# Design review: an antibody Fv against a DUF4404 family protein

The target was a DUF4404 family protein from a Chloroflexota bacterium, possibly just one domain of it. The site was a helical surface mixing charged and hydrophobic side chains.

Target sequence: MENSNLNKSLNDLNTELQQTEPTEKTQATVAALKQDVSPMVEQPDADHAPDYQSLGERLNLALVDLDVDHPKLSTAIRTVLDDLAAVGI

Starting Fv: VH: EVQLLESGGRLVQPGGSLTLSCAASGFTFSDYGMSWLRQAPGKGLEWVSGIKANSDAAYYAASVKGRFTISRDNSKNTLYLQMNSLTADDTAVYYCAKDLDEDDEDRALAYWGQGTLVTVSS VL: DIQMTQSPSTLSASVGDRVNITCRASQSIISYLAWYQQKPGKAPKFLMYKASTLHTGVPSRFSGSGSGTEFTLTISSLQPDDFATYYCQHDLSYPFTFGQGTKVEIK

Structure prediction before any mutation:
């Protein structure tokens, strides 16, 4: 699975997660996404493909919580979803 | 006032190639994602391809992947669709459309051009 | 890819009727659903996004509801201008796919 778009969108999501000031309602969701994404960005050469389907599912669920309060973060999440779909997830 | 004007549709033979253009005005073109859509005669709407704001990231429907290439020239406010290996199934009116919100936030297709007809026939 | 299915395919109604059009997604699209109206020979007209948010200038007799996989477009009192074909489309992630359309005809 070689998709430079996916690597870029994961990096952009990680950056946006670090810059996001969560609300009380969104704090747990933002923290969980940071834990999911950091290994993929920090270790890009590792095989993360086994984790992509569960990541896609968690990103989809996270949008329910984040969509209204965090539009830039939500856009970054949906860009990762676009790139996951492009590689078959 | 947002305006989108497609051009380049014509009759082509199977296996042929064609480039469509969409001239855009009335908005900051580079800030918005854009899409191509099509509608075969008497049929429903089909999303064909999209390109993101401020990026060269492009996406395709399975039916056209590998044959069509979307591109944009932000200095000319123009969206393109290069179509290769055309078949009769590609006969349709082709529309360009602009995303609702800038920077890929809300990607509902808020503004559409009038369409340009592509006919693929012997 | 996410498949969108509309029902009914054709609907006959009279001016003044309440009309409901259903759209179902093959998997959850949360609320990332748009509705479009199209008349013969014309480009589609954007009606609403996020399942229920009306675009500027769309009459208030149009409303949308639903989330997840099932969505409804409602016209509370059908007007002569509303006889058209209606399409739903998800915009959660690429590829954006459309329903097959629902034609609303004069009874």
């Amino acid at each position: 699975m070689e998709n430079s778009n996916l690597n870029k969108s994961l990096n952009d999501l990680n950056t946006e997660l670090q810059q996001t000031e969560p609300t009380e309602k969104t704090q747990a969701t933002v923290a969980a996404l940071k834990q999911d994404v950091s290994p993929m960005v920090e270790q890009p050469d590792a095989d993360h493909a086994p984790d992509y389907q569960s990541l896609g599912e968690r990103l989809n669920l996270a949008l329910v919580d984040l969509d209204v309060d965090h539009p830039k973060l939500s856009t970054a999440i949906r860009t990762v979803l676009d790139d996951l779909a492009a590689v078959g997830i | 006032e947002v305006q989108l004007l497609e051009s380049g549709g014509r009759l082509v033979q199977p296996g042929g190639s064609l480039t469509l253009s969409c001239a855009a005005s009335g908005f900051t073109f580079s800030d918005y994602g854009m899409s191509w859509l099509r509608q075969a005669p008497g049929k429903g709407l089909e999303w064909v391809s999209g390109i993101k704001a401020n990026s060269d990231a492009a996406y395709y429907a399975a039916s056209v992947k590998g044959r069509f290439t979307i591109s944009r020239d932000n200095s000319k406010n123009t969206l393109y669709l290069q179509m290769n290996s055309l078949t009769a199934d590609d006969t349709a009116v082709y529309y360009c459309a602009k995303d609702l919100d800038e920077d890929d936030e809300d990607r509902a297709l808020a503004y559409w051009g009038q369409g340009t007809l592509v006919t693929v026939s012997s | 890819d996410i498949q969108m299915t509309q029902s009914p395919s054709t609907l006959s109604a009279s001016v003044g009727d309440r009309v409901n059009i259903t759209c179902r997604a093959s998997q959850s699209i949360i609320s990332y659903l748009a509705w479009y109206q199209q008349k013969p020979g014309k480009a589609p007209k954007f009606l609403m996004y996020k399942a229920s948010t009306l675009h500027t200038g769309v009459p208030s007799r149009f409303s949308g509801s639903g989330s997840g996989t099932e969505f409804t477009l409602t016209i509370s009192s059908l007007q002569p201008d509303d006889f058209a074909t209606y399409y739903c489309q998800h915009d959660l992630s690429y590829p954006f796919t459309f329903g097959q359309g629902t034609k609303v005809e004069i009874k």

All structures and outcomes here came from computation, and none was measured in an assay. Residues are numbered sequentially along each chain, not by an antibody scheme. Each round was compared with the parent sequence, meaning the best design up to that point.

## The heavy-chain contacts with target Asp82

In round 1, heavy-chain p.Arg107Tyr was predicted to be a large setback. This CDR-H3 arginine had formed a salt bridge with target Asp82, despite lying near the like charge of target Arg78. With tyrosine, the Fv could not be placed reliably. A neutral ring probably could not replace the charge pairing.

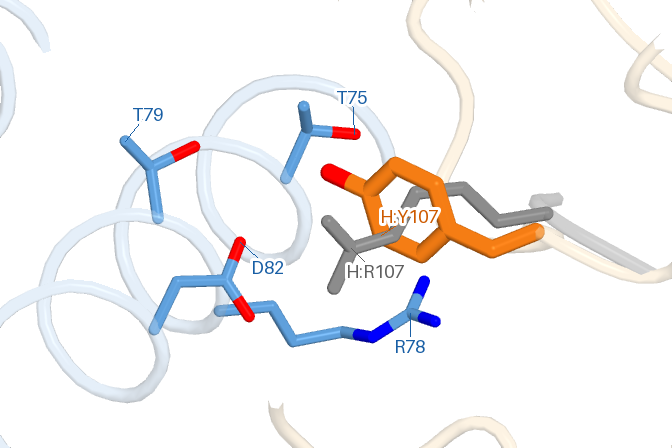
Heavy-chain p.Arg107Tyr overlaid on the parent pose, with the old side chain gray, the new one orange, and target Thr75, Arg78, Thr79 and Asp82 blue. Only one of the repeated predictions is pictured each time, with dashes for its possible hydrogen bonds; the text follows the consensus of the predictions, so the two can differ.

Round 2 introduced heavy-chain p.Asp103Tyr/p.Glu105Gly/p.Arg107Asn, and the parent was by far the better predicted binder of the two. Asp103 had grazed target Thr75, and the backbone of Glu105 had hydrogen-bonded to target Arg78. The variant had no dependable binding mode. Losing Arg107 again was a plausible cause, but the substitutions were not separated.

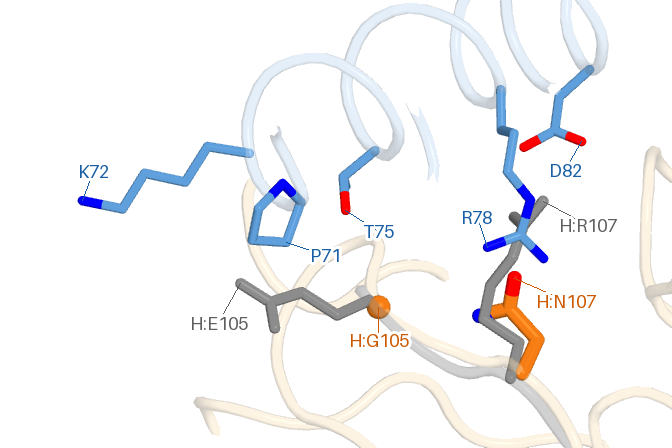
Heavy-chain p.Glu105Gly/p.Arg107Asn overlaid on the parent pose, near target Thr75, Arg78 and Asp82.

With heavy-chain p.Tyr59Ser in round 3, predicted affinity fell steeply. The CDR-H2 tyrosine had rested against target Asp82 and hydrogen-bonded to target Asp83. Serine kept a hydroxyl but presumably lacked the reach and surface of the ring, and the complex became uncertain. The starting Fv remained the parent.

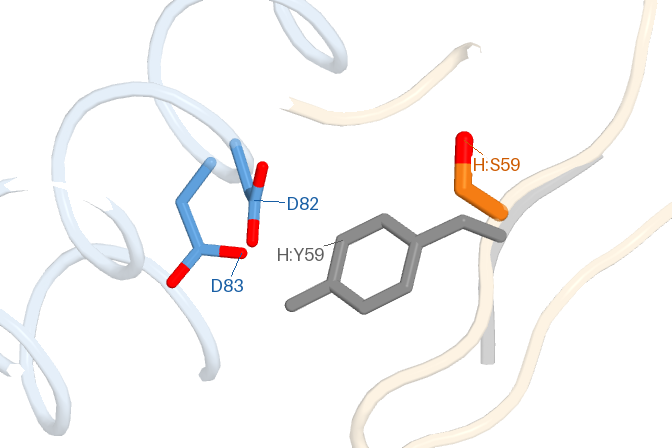
Heavy-chain p.Tyr59Ser overlaid on the parent pose, beside target Asp82 and Asp83.

## The CDR3 loops

Round 4 combined heavy-chain p.Asp103Glu/p.Asp106Ser with light-chain p.Tyr94Trp, a likely improvement. Heavy-chain residue 103 still only brushed target Thr75, and residue 106 had no lasting target contact in either form. Light-chain Trp94, like the tyrosine, lay against target Asp82 and hydrogen-bonded to it through the backbone. The Fv shifted, and heavy-chain Arg107 gained packing against target Arg78. A broader ring or a less acidic CDR-H3 may have helped, though neither was tested alone. All three substitutions were carried forward.

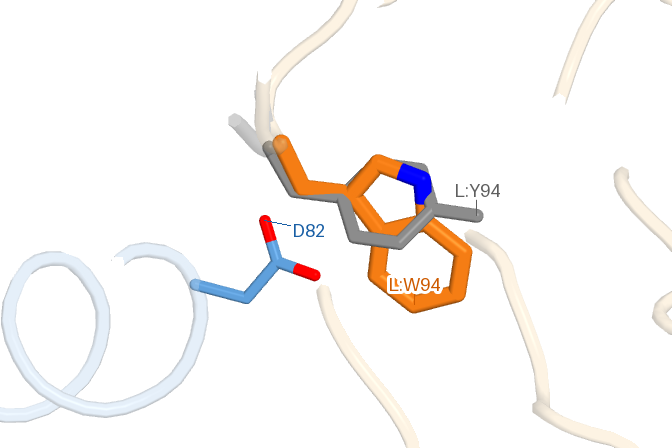
Light-chain p.Tyr94Trp beside target Asp82.

Round 5 compared heavy-chain p.Asp99Glu with this parent, and the better modelled binder was the variant, which became the new parent. Neither acid touched the target consistently, yet other heavy-chain contacts changed. Lys52 gained a salt bridge with target Asp83, and Ala57 settled against target Asn5. Tyr59 left target Asp82 and Asp83 for target Ala85, while Lys65 lost a hydrogen bond to the backbone of target Ala86. The longer side chain probably acted indirectly, by adjusting the base of CDR-H3.

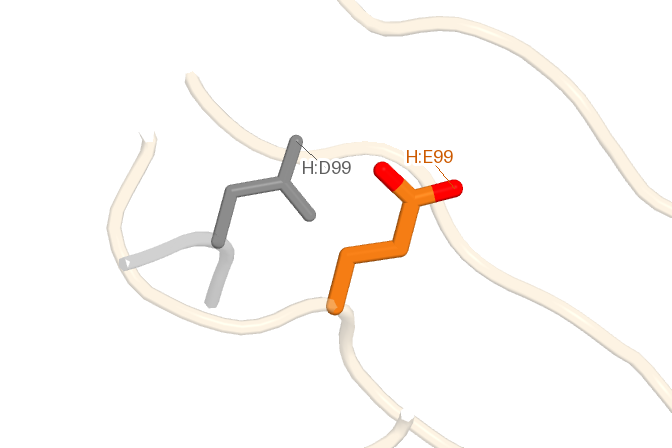
Heavy-chain p.Asp99Glu, with no target residue near enough to draw.

## CDR-H2 and the neighbouring loops

For heavy-chain p.Ser55Phe/p.Ala58Leu/p.Arg107Asn in round 6, expected affinity dropped sharply. Ser55 and Ala58 had only skimmed target Asn5 and Ala86, respectively, while Arg107 had paired with target Asp82. No convincing complex emerged, and the effect of added bulk could not be distinguished from that of the lost charge.

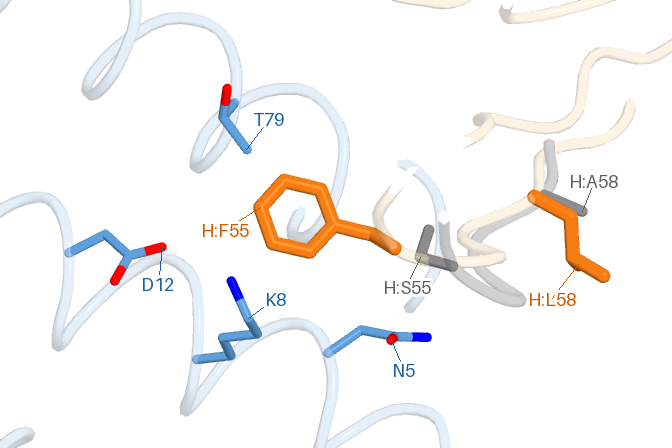
Heavy-chain p.Ser55Phe/p.Ala58Leu overlaid on the parent pose, near target Asn5, Lys8, Asp12 and Thr79.

Round 7 tested heavy-chain p.Arg107Asn alone, and it was likely a major setback. Asparagine is polar but short and uncharged, so it could not reproduce the salt bridge to target Asp82, and the Fv had no settled position. Together with the tyrosine result, this suggested a need for a long, positive side chain. It could also have accounted for rounds 2 and 6, leaving their other substitutions unjudged.

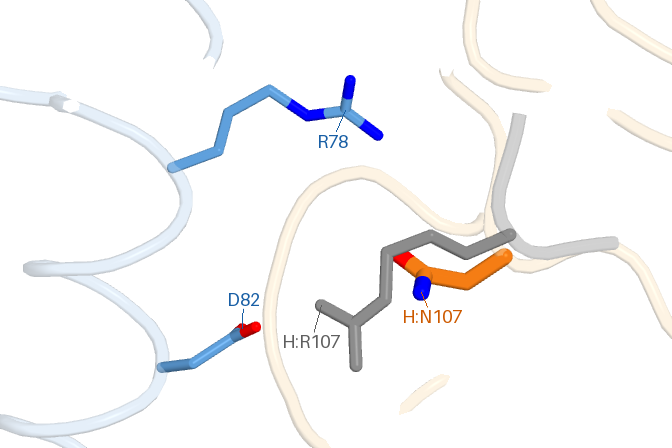
Heavy-chain p.Arg107Asn overlaid on the parent pose, beside target Arg78 and Asp82.

Between heavy-chain p.Ser55Ile/p.Asp56Leu/p.Ala57Leu and the parent in round 8, the prediction strongly favored the parent. Ser55 had lain just within reach of target Asn5, Asp56 had grazed target Met1 and Asn5, and Ala57 had packed against Asn5. The variant could not be positioned with confidence. Bulky hydrophobic residues may have crowded this polar edge or distorted the loop, though no single one could be blamed.

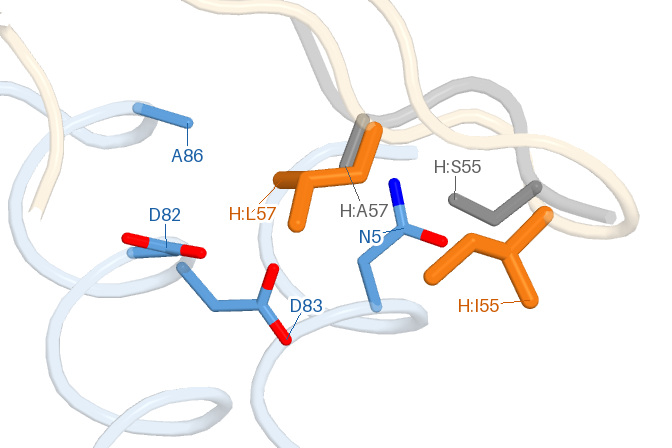
Heavy-chain p.Ser55Ile/p.Ala57Leu overlaid on the parent pose, near target Asn5, Asp82, Asp83 and Ala86.

In round 9, light-chain p.Ile30Gly/p.Tyr32Lys/p.Leu92Ala lowered computed affinity greatly. Ile30 had covered target Leu63, Val64 and Asp67. Tyr32 had both packed against and hydrogen-bonded to target Asp67 and Arg78. Leu92 had touched target Leu63 and Arg78, bonding to the latter through its backbone. The variant gave no reliable complex, probably because the substitutions jointly stripped away much of this packing surface.

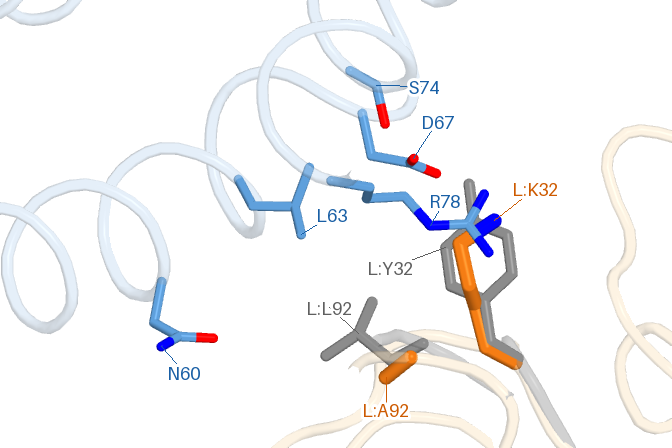
Light-chain p.Tyr32Lys/p.Leu92Ala overlaid on the parent pose, near target Leu63, Asp67 and Arg78.

Heavy-chain p.Tyr59Arg, in round 10, was predicted to be a severe setback. Tyr59 by then lay against target Ala85, and arginine left the binding mode unresolved. Although target acids were nearby, a flexible charged side chain was apparently a poor substitute for a ring against this small nonpolar residue.

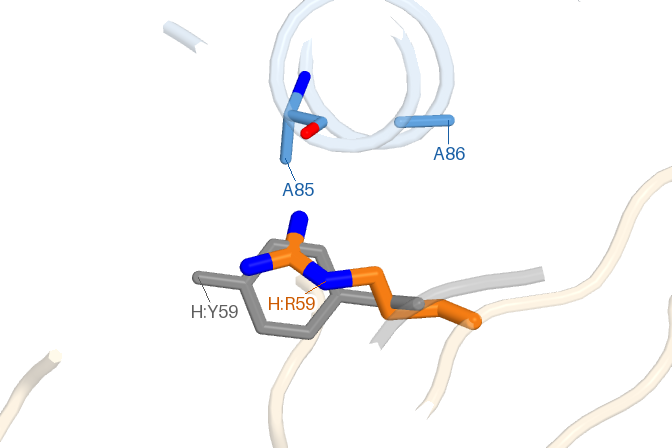
Heavy-chain p.Tyr59Arg beside target Ala85 and Ala86.

Round 11 set heavy-chain p.Tyr59Phe against the parent, and the parent was again the better predicted binder, by a smaller but clear margin. Phenylalanine preserved the packing on target Ala85, unlike serine or arginine, which supported a role for the ring. The hydroxyl seemed to matter too, although the contacts did not show why. The round 5 design stayed in place.

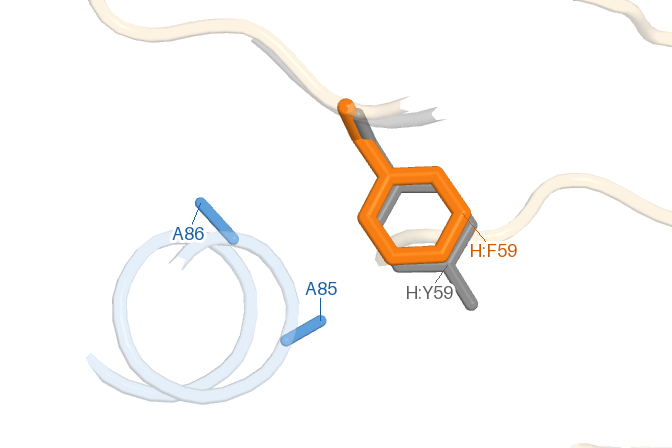
Heavy-chain p.Tyr59Phe beside target Ala85 and Ala86.

## The loops around target Arg78 and Asp82

With heavy-chain p.Glu105Gly in round 12, predicted affinity rose. The hydrogen bond to target Arg78 came from the backbone, so it survived removal of the side chain. The other changes did not explain the gain: heavy-chain Lys52 lost its salt bridge to target Asp83, and heavy-chain Arg107 sat near the like charge of target Arg78. Glycine may have let the loop bend more comfortably. This substitution, previously obscured in round 2, joined the parent sequence.

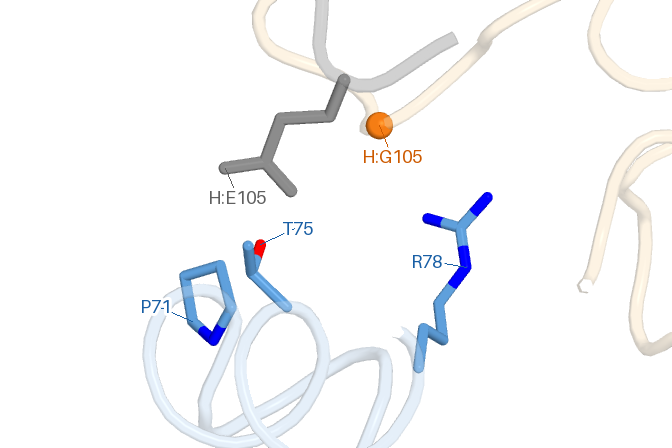
Heavy-chain p.Glu105Gly near target Pro71, Thr75 and Arg78.

In round 13, light-chain p.Leu92Pro was likely a large setback. Leucine had supplied packing against target Leu63 and Arg78 and a backbone hydrogen bond to that arginine. Proline has less reach and constrains the backbone, so it may have disturbed both roles. No trustworthy placement was found.

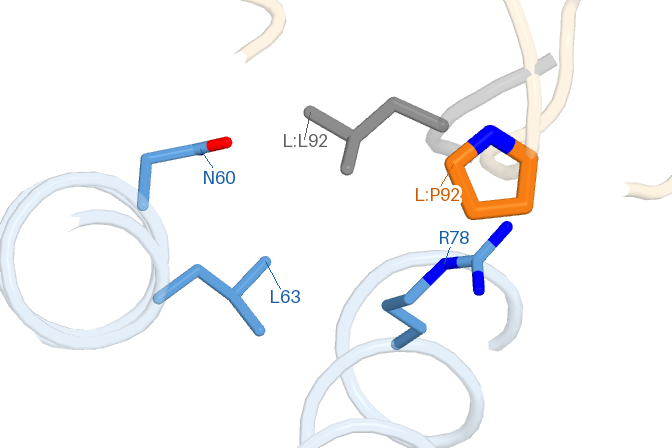
Light-chain p.Leu92Pro overlaid on the parent pose, near target Asn60, Leu63 and Arg78.

Of heavy-chain p.Leu100Pro and the parent in round 14, the parent was expected to bind far better. Neither residue made a persistent target contact. However, heavy-chain Tyr59 moved from target Ala85 back to Asp82 and Asp83, and heavy-chain Lys65 regained its bond to the target Ala86 backbone. This partly reversed the rearrangement of round 5, suggesting again that the base of CDR-H3 influenced how the Fv sat.

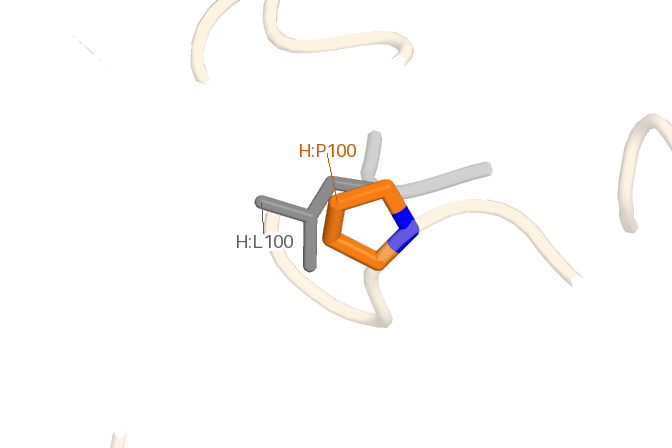
Heavy-chain p.Leu100Pro, with no target residue close enough to show.

For light-chain p.Trp94Gly in round 15, modelled affinity fell a long way. Tryptophan had packed against target Asp82 and formed a backbone hydrogen bond to it. Glycine could in principle have kept that bond, but the complex became ill-defined. Since tyrosine had also supported the interface, an aromatic side chain probably provided packing and steadied the loop.

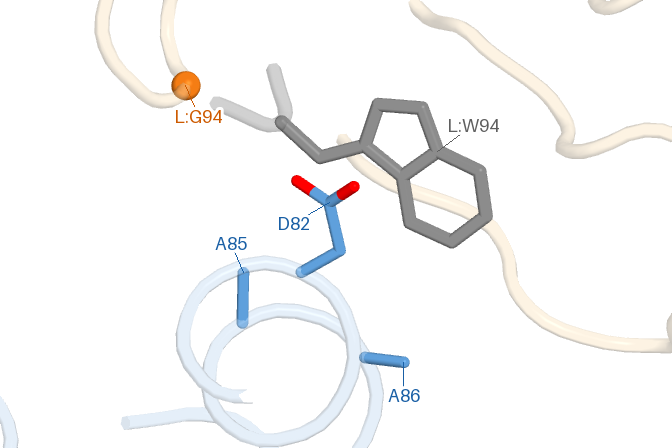
Light-chain p.Trp94Gly overlaid on the parent pose, near target Asp82, Ala85 and Ala86.

Round 16 combined heavy-chain p.Ser55Arg with light-chain p.Tyr32Arg/p.Ser93Val, a predicted setback. Where serine had hardly reached target Asn5, heavy-chain Arg55 packed against it, hydrogen-bonded to its backbone and formed a salt bridge with target Asp83. Light-chain Val93 kept the contact with target Leu81 and added one with Arg78. Light-chain Arg32 traded the tyrosine's hydrogen bonds for a salt bridge to target Asp67, but pressed a positive charge against target Arg78, which also lost its packing with light-chain Leu92. Disruption around Arg78 may have outweighed the new contacts, though no substitution was isolated. The parent was retained.

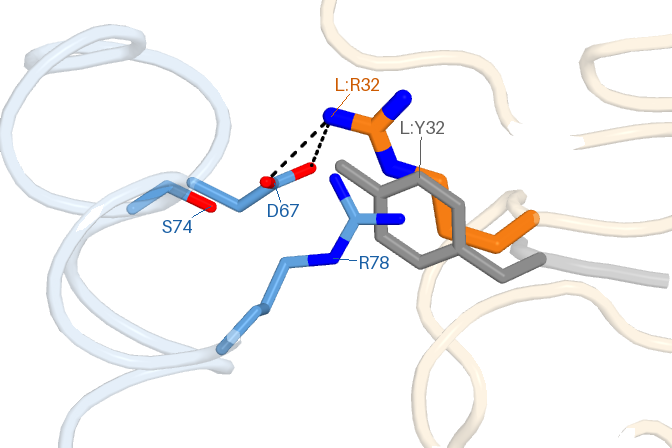
Light-chain p.Tyr32Arg beside target Asp67, Ser74 and Arg78.

## The whole interface

The best design was the round 12 variant, carrying heavy-chain p.Asp99Glu/p.Asp103Glu/p.Glu105Gly/p.Asp106Ser and light-chain p.Tyr94Trp. It was predicted to bind far better than the starting Fv, with a confidently modelled interface.

Final Fv: VH: EVQLLESGGRLVQPGGSLTLSCAASGFTFSDYGMSWLRQAPGKGLEWVSGIKANSDAAYYAASVKGRFTISRDNSKNTLYLQMNSLTADDTAVYYCAKELDEEDGSRALAYWGQGTLVTVSS VL: DIQMTQSPSTLSASVGDRVNITCRASQSIISYLAWYQQKPGKAPKFLMYKASTLHTGVPSRFSGSGSGTEFTLTISSLQPDDFATYYCQHDLSWPFTFGQGTKVEIK

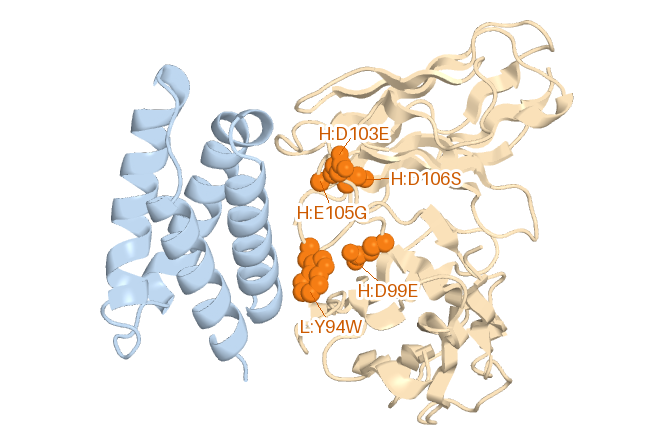
The final complex, with the target pale blue, the Fv pale orange and side chains that differ from the start as orange spheres.

The predictions favored an interface centred on target Asp82 and Arg78. Asp82 was met by positive side chains at heavy-chain Arg107 and Lys52 and by an aromatic residue at light-chain 94. Arg78 was held by light-chain Tyr32 and by the backbones of heavy-chain Gly105 and light-chain Asp91 and Leu92. On the flanks, hydrophobic light-chain Ile30 and Leu92 covered the patch around target Leu63, and heavy-chain 59 did best as tyrosine against target Ala85. Glutamate was preferred to aspartate at heavy-chain 99, and glycine to glutamate at 105.

The predictions argued against neutral replacements for heavy-chain Arg107, loss of the rings at heavy-chain 59 or light-chain 94, and proline at heavy-chain 100 or light-chain 92. More tentatively, because they were tested only in combinations, they disfavored a bulky hydrophobic stretch at heavy-chain 55 to 57 and a positive charge at light-chain 32.